Engineer: The target is a Myb/SANT-like domain-containing protein from the opium poppy, Papaver somniferum, possibly just one domain of it. The site is mostly helical, with flanking loops, and mixes hydrophobic and charged side chains.

Target sequence: MAAFSTEEDVALIRAFYVVASEPLIGREMEGRVFWNRILEEFRASFGNNIERSTKSIQCRFTILKQNVKRYVGHVRVRCRGMAAGGYNVATAYHLGQAAYEEEGKIWRHGAVFEILKTQFGREYDPEFFHPPFKGNPEDGAEA

Starting minibinder: LNIVSTVIQIGDNLVDIFYDKISGKYMVLVIDLTKDEEDVDGLKSFQVDLNKEELIKFLEELKKQ

Predicted structure:
Amino acid sequence: MAAFSTEEDVALIRAFYVVASEPLIGREMEGRVFWNRILEEFRASFGNNIERSTKSIQCRFTILKQNVKRYVGHVRVRCRGMAAGGYNVATAYHLGQAAYEEEGKIWRHGAVFEILKTQFGREYDPEFFHPPFKGNPEDGAEA
Amino acid sequence: LNIVSTVIQIGDNLVDIFYDKISGKYMVLVIDLTKDEEDVDGLKSFQVDLNKEELIKFLEELKKQ
Repeated sequence: MAAFSTEEDVALIRAFYVVASEPLIGREMEGRVFWNRILEEFRASFGNNIERSTKSIQCRFTILKQNVKRYVGHVRVRCRGMAAGGYNVATAYHLGQAAYEEEGKIWRHGAVFEILKTQFGREYDPEFFHPPFKGNPEDGAEA
Repeated sequence: LNIVSTVIQIGDNLVDIFYDKISGKYMVLVIDLTKDEEDVDGLKSFQVDLNKEELIKFLEELKKQ
């Protein structure tokens, strides 16, 4: 079976977001129904001219999340070290990528990462700092 | 997204846990990791629906391996 291309990975993440964001459809969105809907959306991105199973896209989605999570963790450590280290955010990304690759994988999921960072919340945003640097009352100030 | 799952690695297994608020059960996908994760058809995986108690026992059993 051919490996997933970057275009397929991106389409998969976007399809997941579309289906997961549907506010009401709900109840039959566990197990097979949820992933069947994602598969439909995924295939539509290619004019229904692509052959992947629900099992394939489920497994790929989980693998993509894990790989991005590891990358984000490495970059976040470096983002938090910028002041002490005297380097900028671009360097933090380079150092984070190097740390990720030291663990034995080549970093190749930049396009997927950008989507997860912008659309899936703070879990995937290594630059987000909850404001611990300043007892700033306004940041947690929903008292 | 509130339905985004938790992915953890336990030994050679990736475990992706989705909570379904309607059923009150956890949908658990288990992927047996290989060096070539790009061979999606060669990956061994299964899915199971577990309540909280069953999930805890399942994760404990995985850790023993």

How is each change judged?

Analyst: Structures and outcomes alike come from a model's predictions, with nothing measured in a lab. Each candidate is compared with the working design, the best so far, from which it is made.

Engineer: What happens with Leu1 to Trp, at the binder's amino terminus?

Analyst: Predicted binding is unchanged, so leucine stays. It lies against the target's Tyr17, Ala20 and Phe120, whereas tryptophan rests by Gly26. New contacts elsewhere, including a salt bridge from binder Asp41 to target Arg52, may offset leaving that hydrophobic patch.

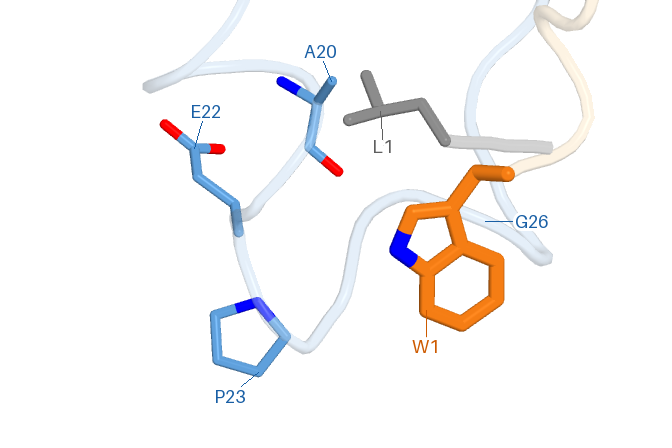
Leu1 to Trp near target Ala20 and Gly26, with the old binder laid onto the new pose, the old side chain gray, the new one orange and target residues blue. The close-ups each come from a single predicted structure, whose polar contacts are dashed; the text goes by what most predictions agree on, which may be fewer bonds.

Engineer: And Ser5 to Tyr with Asp16 to Asn, on the first and second strands?

Analyst: The pair is predicted to weaken binding and is dropped. Tyrosine trades serine's hydrogen bond to target Lys65 for packing against Phe61 and Lys65. Asparagine keeps the hydrogen bond to target Thr62 but loses the Lys65 salt bridge. That lysine probably misses its polar partners, though neither change can be blamed alone.

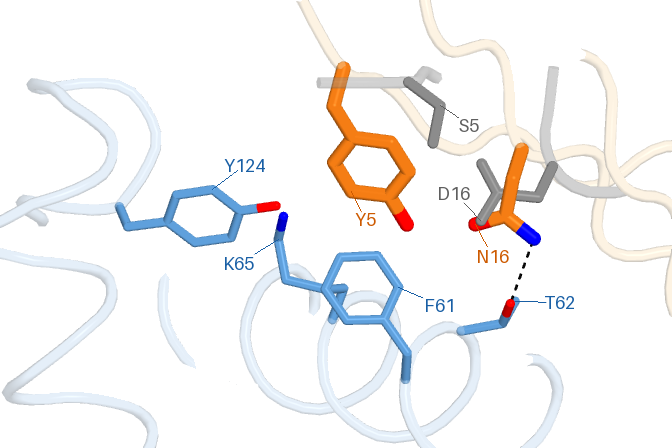
Ser5 to Tyr and Asp16 to Asn, with target Phe61, Thr62 and Lys65.

Engineer: What about Glu38 to Gln, in the loop after the third strand?

Analyst: It is about level by the score, and glutamate stays. The neutral amide gives up a salt bridge to target Arg60, which suggests that the bridge is dispensable or that contacts gained elsewhere compensate.

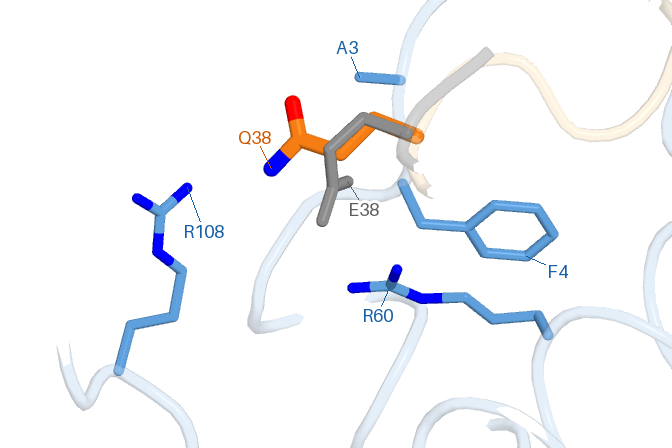
Glu38 to Gln, with target Ala3, Phe4 and Arg60.

Engineer: How does Gln9 to Glu fare, on the first strand?

Analyst: Predicted binding is stronger, and this becomes the working design. Glutamine only grazes target Gln66, while glutamate forms a salt bridge with target Arg70. Adding a complementary charge with almost no change in shape plausibly explains the gain.

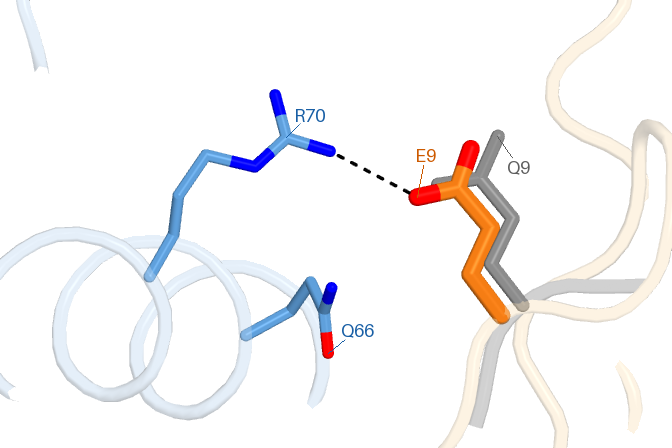
Gln9 to Glu, with target Gln66 and Arg70.

Engineer: And Val40 to Ala, in the loop after the third strand?

Analyst: Predicted binding holds steady, so valine remains. The shorter alanine largely loses contact with target Phe4, and binder Glu37 loses its hydrogen bond to target Asn67. A new salt bridge between binder Asp41 and target Arg52 may balance this.

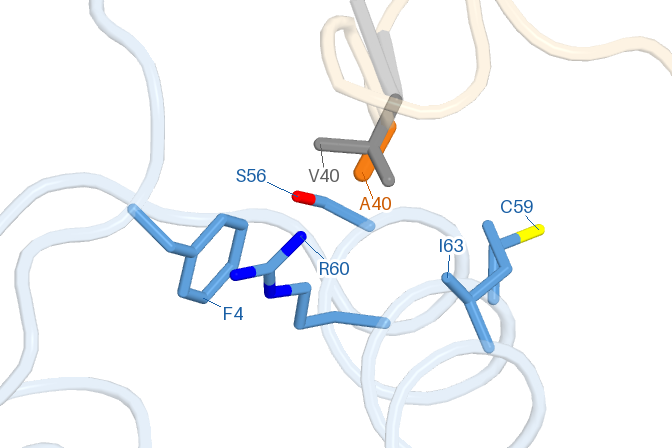
Val40 to Ala, with target Phe4, Ser56 and Arg60.

Engineer: What does Ser5 to Leu do on the first strand?

Analyst: Predicted binding is reduced, and serine stays. Leucine has no hydroxyl to hydrogen-bond with target Lys65, and binder Asp20 ends up near the like-charged target Glu30. Both replacements at position 5 lose the lysine bond, suggesting that a small polar side chain suits it.

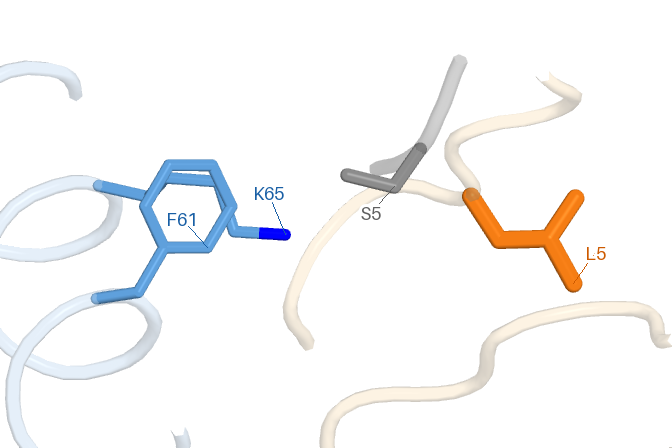
Ser5 to Leu, with target Phe61 and Lys65.

Engineer: And Asp49 to Ser, in the loop after the fourth strand?

Analyst: The candidate is about as likely to bind, by the model, and is not kept. Aspartate hydrogen-bonds to the backbone of target Gly31, while serine merely brushes Met29. That bond appears to contribute little.

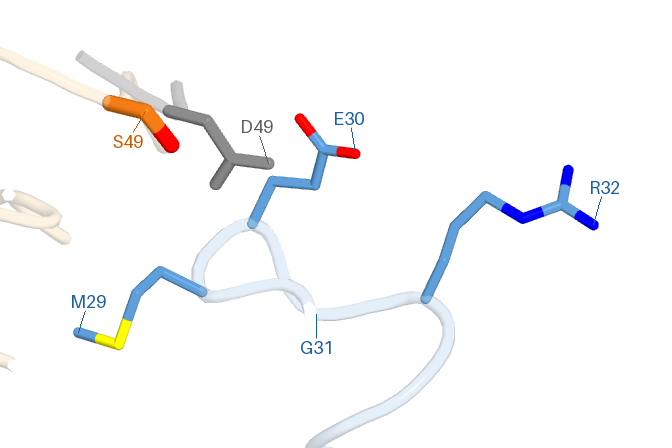
Asp49 to Ser, with target Met29, Glu30 and Gly31.

Engineer: What comes of Leu14 to Phe, on the second strand?

Analyst: Predicted binding is far weaker, so leucine stays. It nestles against the target's Thr62, Ile63 and Gln66. Phenylalanine keeps the latter two, but both it and binder Val7 lose Thr62. The rigid ring may be too bulky for the strands to sit closely against this helix.

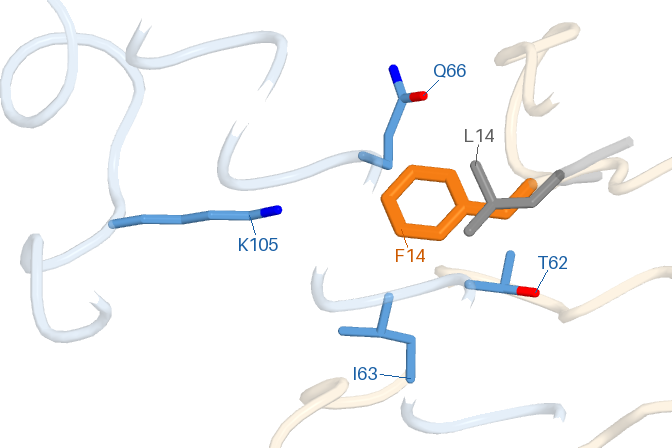
Leu14 to Phe, with target Thr62, Ile63 and Gln66.

Engineer: How about Asp16 to Trp on that strand, with Asp41 to Lys in a loop?

Analyst: This candidate is far less likely to bind, by the model, and is discarded. In the working design, Asp16 bonds with target Thr62 and Lys65, and Asp41 with target Lys55 and Ser56. The variant cannot be placed reliably, so its contacts are unknown. Added bulk and lost negative charge beside a basic surface are both possible causes.

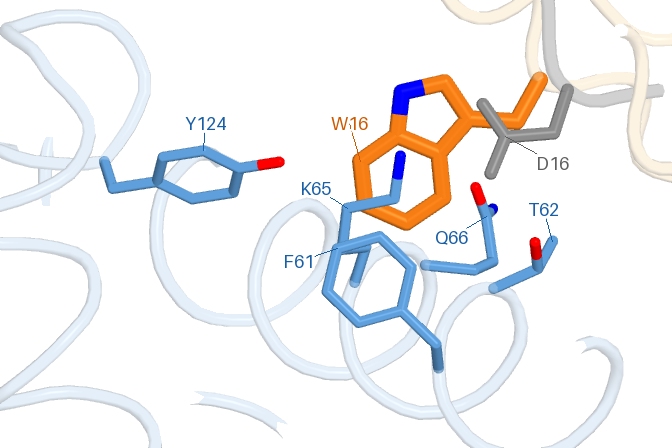
Asp16 to Trp, with the variant laid onto the earlier design's pose near target Phe61, Thr62 and Lys65.

Engineer: And Val7 to Leu, on the first strand?

Analyst: Predicted binding is essentially the same, and valine is retained. Leucine still meets target Lys65 and Gln66, but loses Thr62 and a backbone hydrogen bond to Lys69. Losing this position's Thr62 contact therefore seems tolerable in itself.

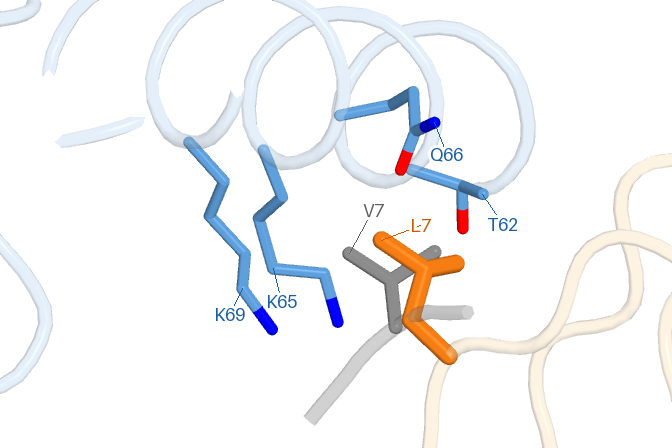
Val7 to Leu, with target Thr62, Lys65, Gln66 and Lys69.

Engineer: What about Ser23 to Thr, in the loop between the second and third strands?

Analyst: It is superior by the score and joins the working design. Serine only skims target Arg27, and threonine, with its extra methyl group, skims Arg27, Glu28 and Met29. These faint contacts do not explain the gain.

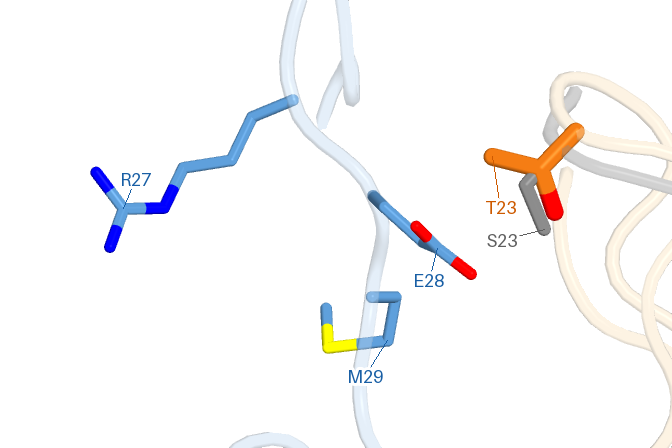
Ser23 to Thr, with target Arg27, Glu28 and Met29.

Engineer: How does the loop change Glu38 to Tyr fare?

Analyst: Predicted binding is sharply reduced, so glutamate stays. Tyrosine replaces the salt bridge to target Arg60 with packing against Arg60 and Arg108, plus hydrogen bonds to Arg108 and, backbone to backbone, Phe4. But the binder shifts, and its Asn2 and Ile3 lose backbone bonds to target Ala20. Since glutamine loses the bridge harmlessly, accommodating the ring is the likelier problem.

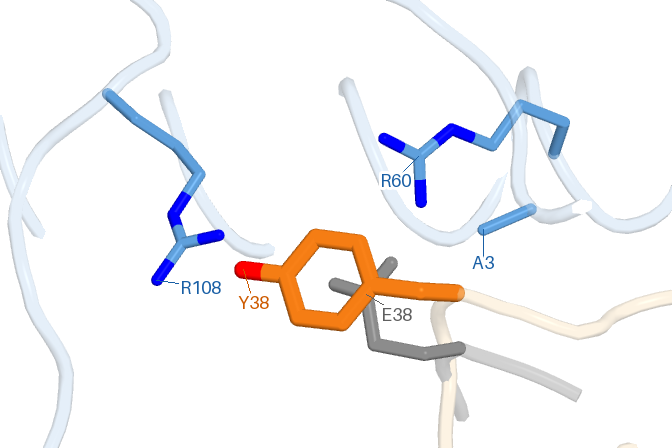
Glu38 to Tyr, with target Ala3, Arg60 and Arg108.

Engineer: And Leu1 to Met at the terminus, with Val48 to Pro just after the fourth strand?

Analyst: Together they are predicted to strengthen binding, and both are carried forward. The flexible methionine keeps target Tyr17, Ala20 and Phe120, and exchanges Ser21 for Phe16. Where valine has no lasting contact, proline lies against target Glu30 and Gly31, with a backbone hydrogen bond to Gly31. Its ring may steady the loop, but either change could account for the gain.

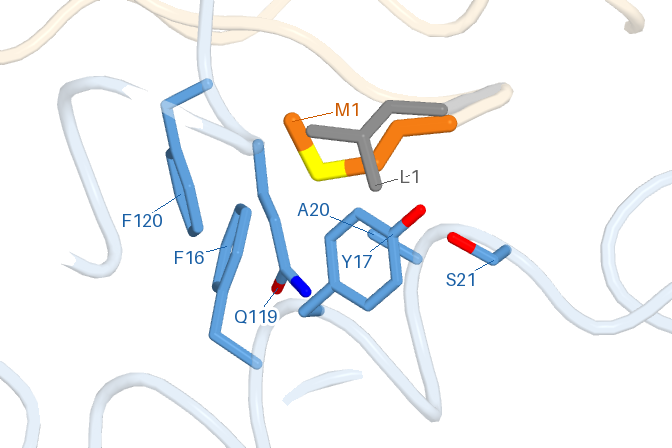
Leu1 to Met, with target Phe16, Tyr17, Ala20 and Phe120.

Engineer: What does the loop change Val40 to Leu do?

Analyst: It leaves predicted binding unchanged and is not adopted. Leucine keeps valine's contacts with the target's Met1 and Ser56 and adds Phe4. With alanine also neutral, this position seems relaxed about size.

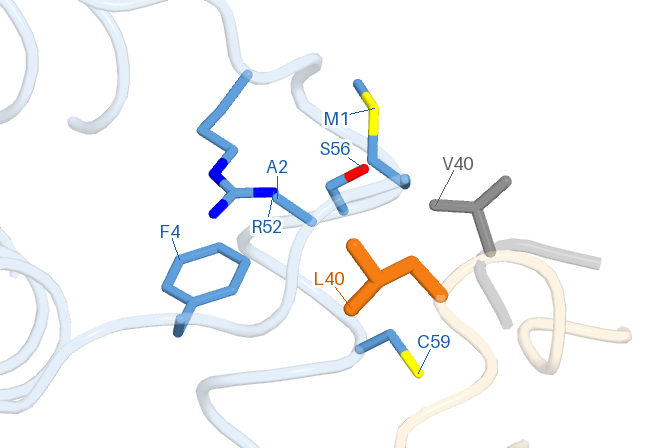
Val40 to Leu, with target Met1, Phe4 and Ser56.

Engineer: How about Glu9 to Arg with Leu14 to Ile, on the first and second strands?

Analyst: The pair roughly ties by the score, so the working design stands. Isoleucine preserves leucine's contacts with target Thr62 and Gln66. Arginine loses glutamate's hydrogen bond to target Gln66 and its salt bridge to Arg70. Given glutamate's earlier benefit, the contacts do not explain the tie, and compensation by isoleucine is only a possibility.

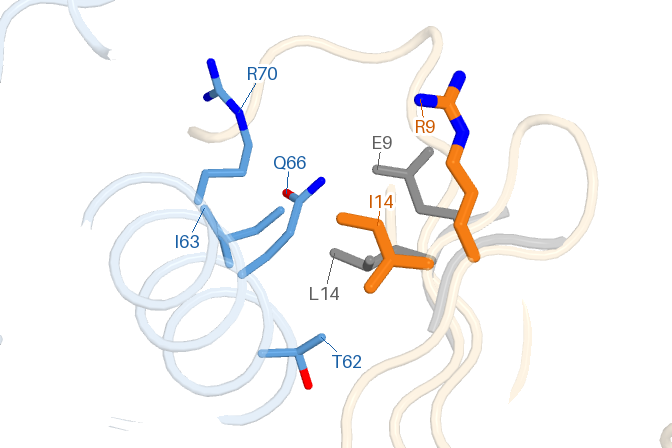
Glu9 to Arg and Leu14 to Ile, with target Thr62, Gln66 and Arg70.

Engineer: And Ile31 to Leu on the third strand, with Asp49 to Asn in a loop?

Analyst: Predicted binding hardly moves, and neither is kept. Leucine retains target Cys59 and Thr62 and adds Ile63. Asparagine makes fuller contact with target Glu30 and hydrogen-bonds to Glu28. Extra contacts need not mean a better prediction.

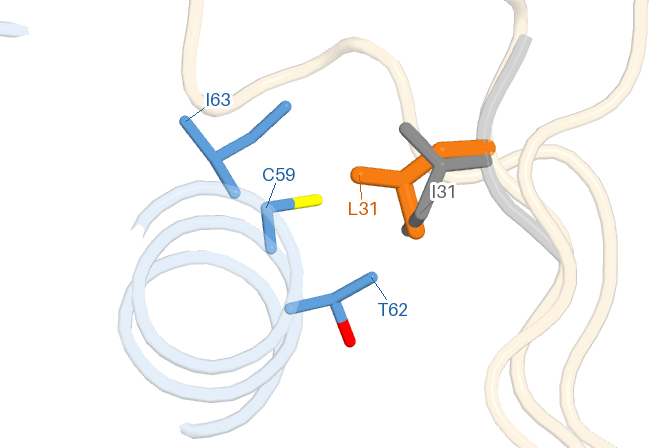
Ile31 to Leu, with target Cys59, Thr62 and Ile63.

Engineer: What happens with Leu29 to Arg, on the third strand?

Analyst: It is far inferior by the score, and leucine stays. Leucine sits against target Trp35 and Gln58. Arginine hydrogen-bonds to Gln58 but leaves Trp35, while binder Phe46 loses target Arg32 and binder Pro48 loses target Gly31. A long, charged side chain probably disrupts this hydrophobic contact and its neighbors.

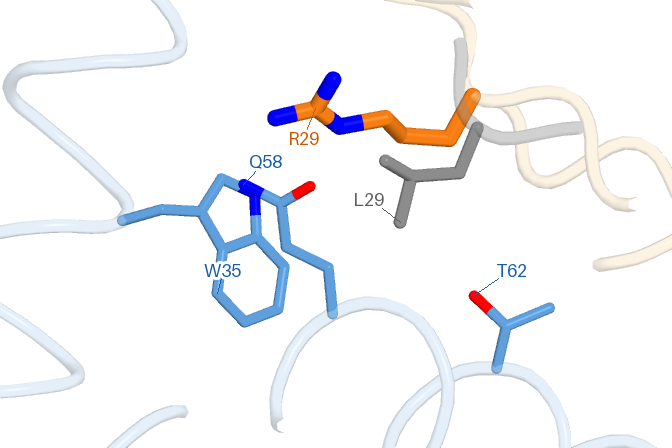
Leu29 to Arg, with target Trp35, Gln58 and Thr62.

Engineer: And the loop change Glu38 to Ser?

Analyst: Predicted binding is unchanged, so glutamate remains. In this working design it simply rests against target Ala3, and serine scarcely reaches target Met1. This again suggests that the charge here is optional.

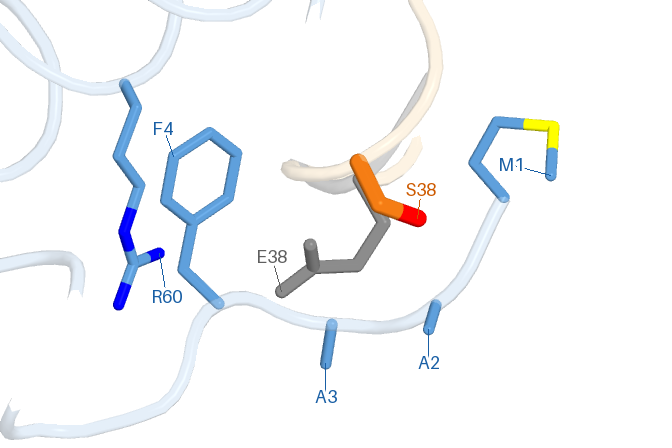
Glu38 to Ser, with target Met1, Ala3 and Arg60.

Engineer: Which design is best overall?

Analyst: The one carrying Leu1 to Met, Gln9 to Glu, Ser23 to Thr and Val48 to Pro. Its predicted binding is far stronger than the starting design's, and its interface is modelled with confidence.

Final sequence: MNIVSTVIEIGDNLVDIFYDKITGKYMVLVIDLTKDEEDVDGLKSFQPDLNKEELIKFLEELKKQ

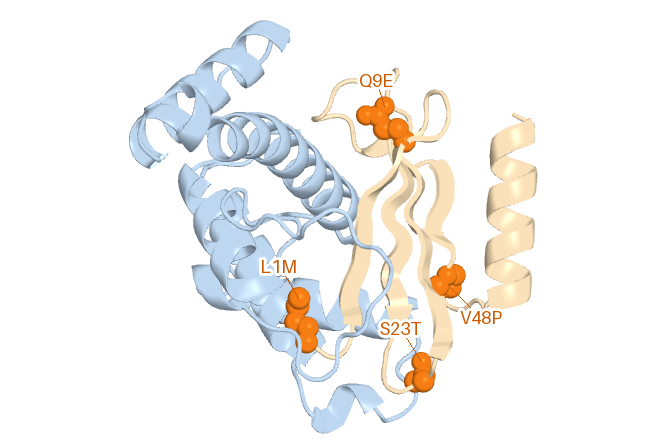
The whole final complex, with the target pale blue, the binder pale orange and side chains that differ from the start as orange spheres.

Engineer: What does this target want from a binder?

Analyst: The predictions favor aliphatic side chains at binder positions 7, 14 and 31, against the target helix around Thr62, and leucine at 29 beside target Trp35. They also favor compact polar partners for that helix's basic residues: Ser5 and Asp16 for target Lys65, and Glu9 for target Arg70, although one paired change loses that last bridge without cost.

Toward the edges, the binder's Met1 and Pro48 are favored as a pair, meeting the target's aromatic patch around Tyr17 and its backbone at Gly31. Binder Thr23 is favored for unclear reasons, while positions 40 and 49 tolerate the modest changes tried.

The predictions argue against aromatic rings at binder positions 14 and 38, arginine at 29, and changes that strip target Lys65 of its polar partners.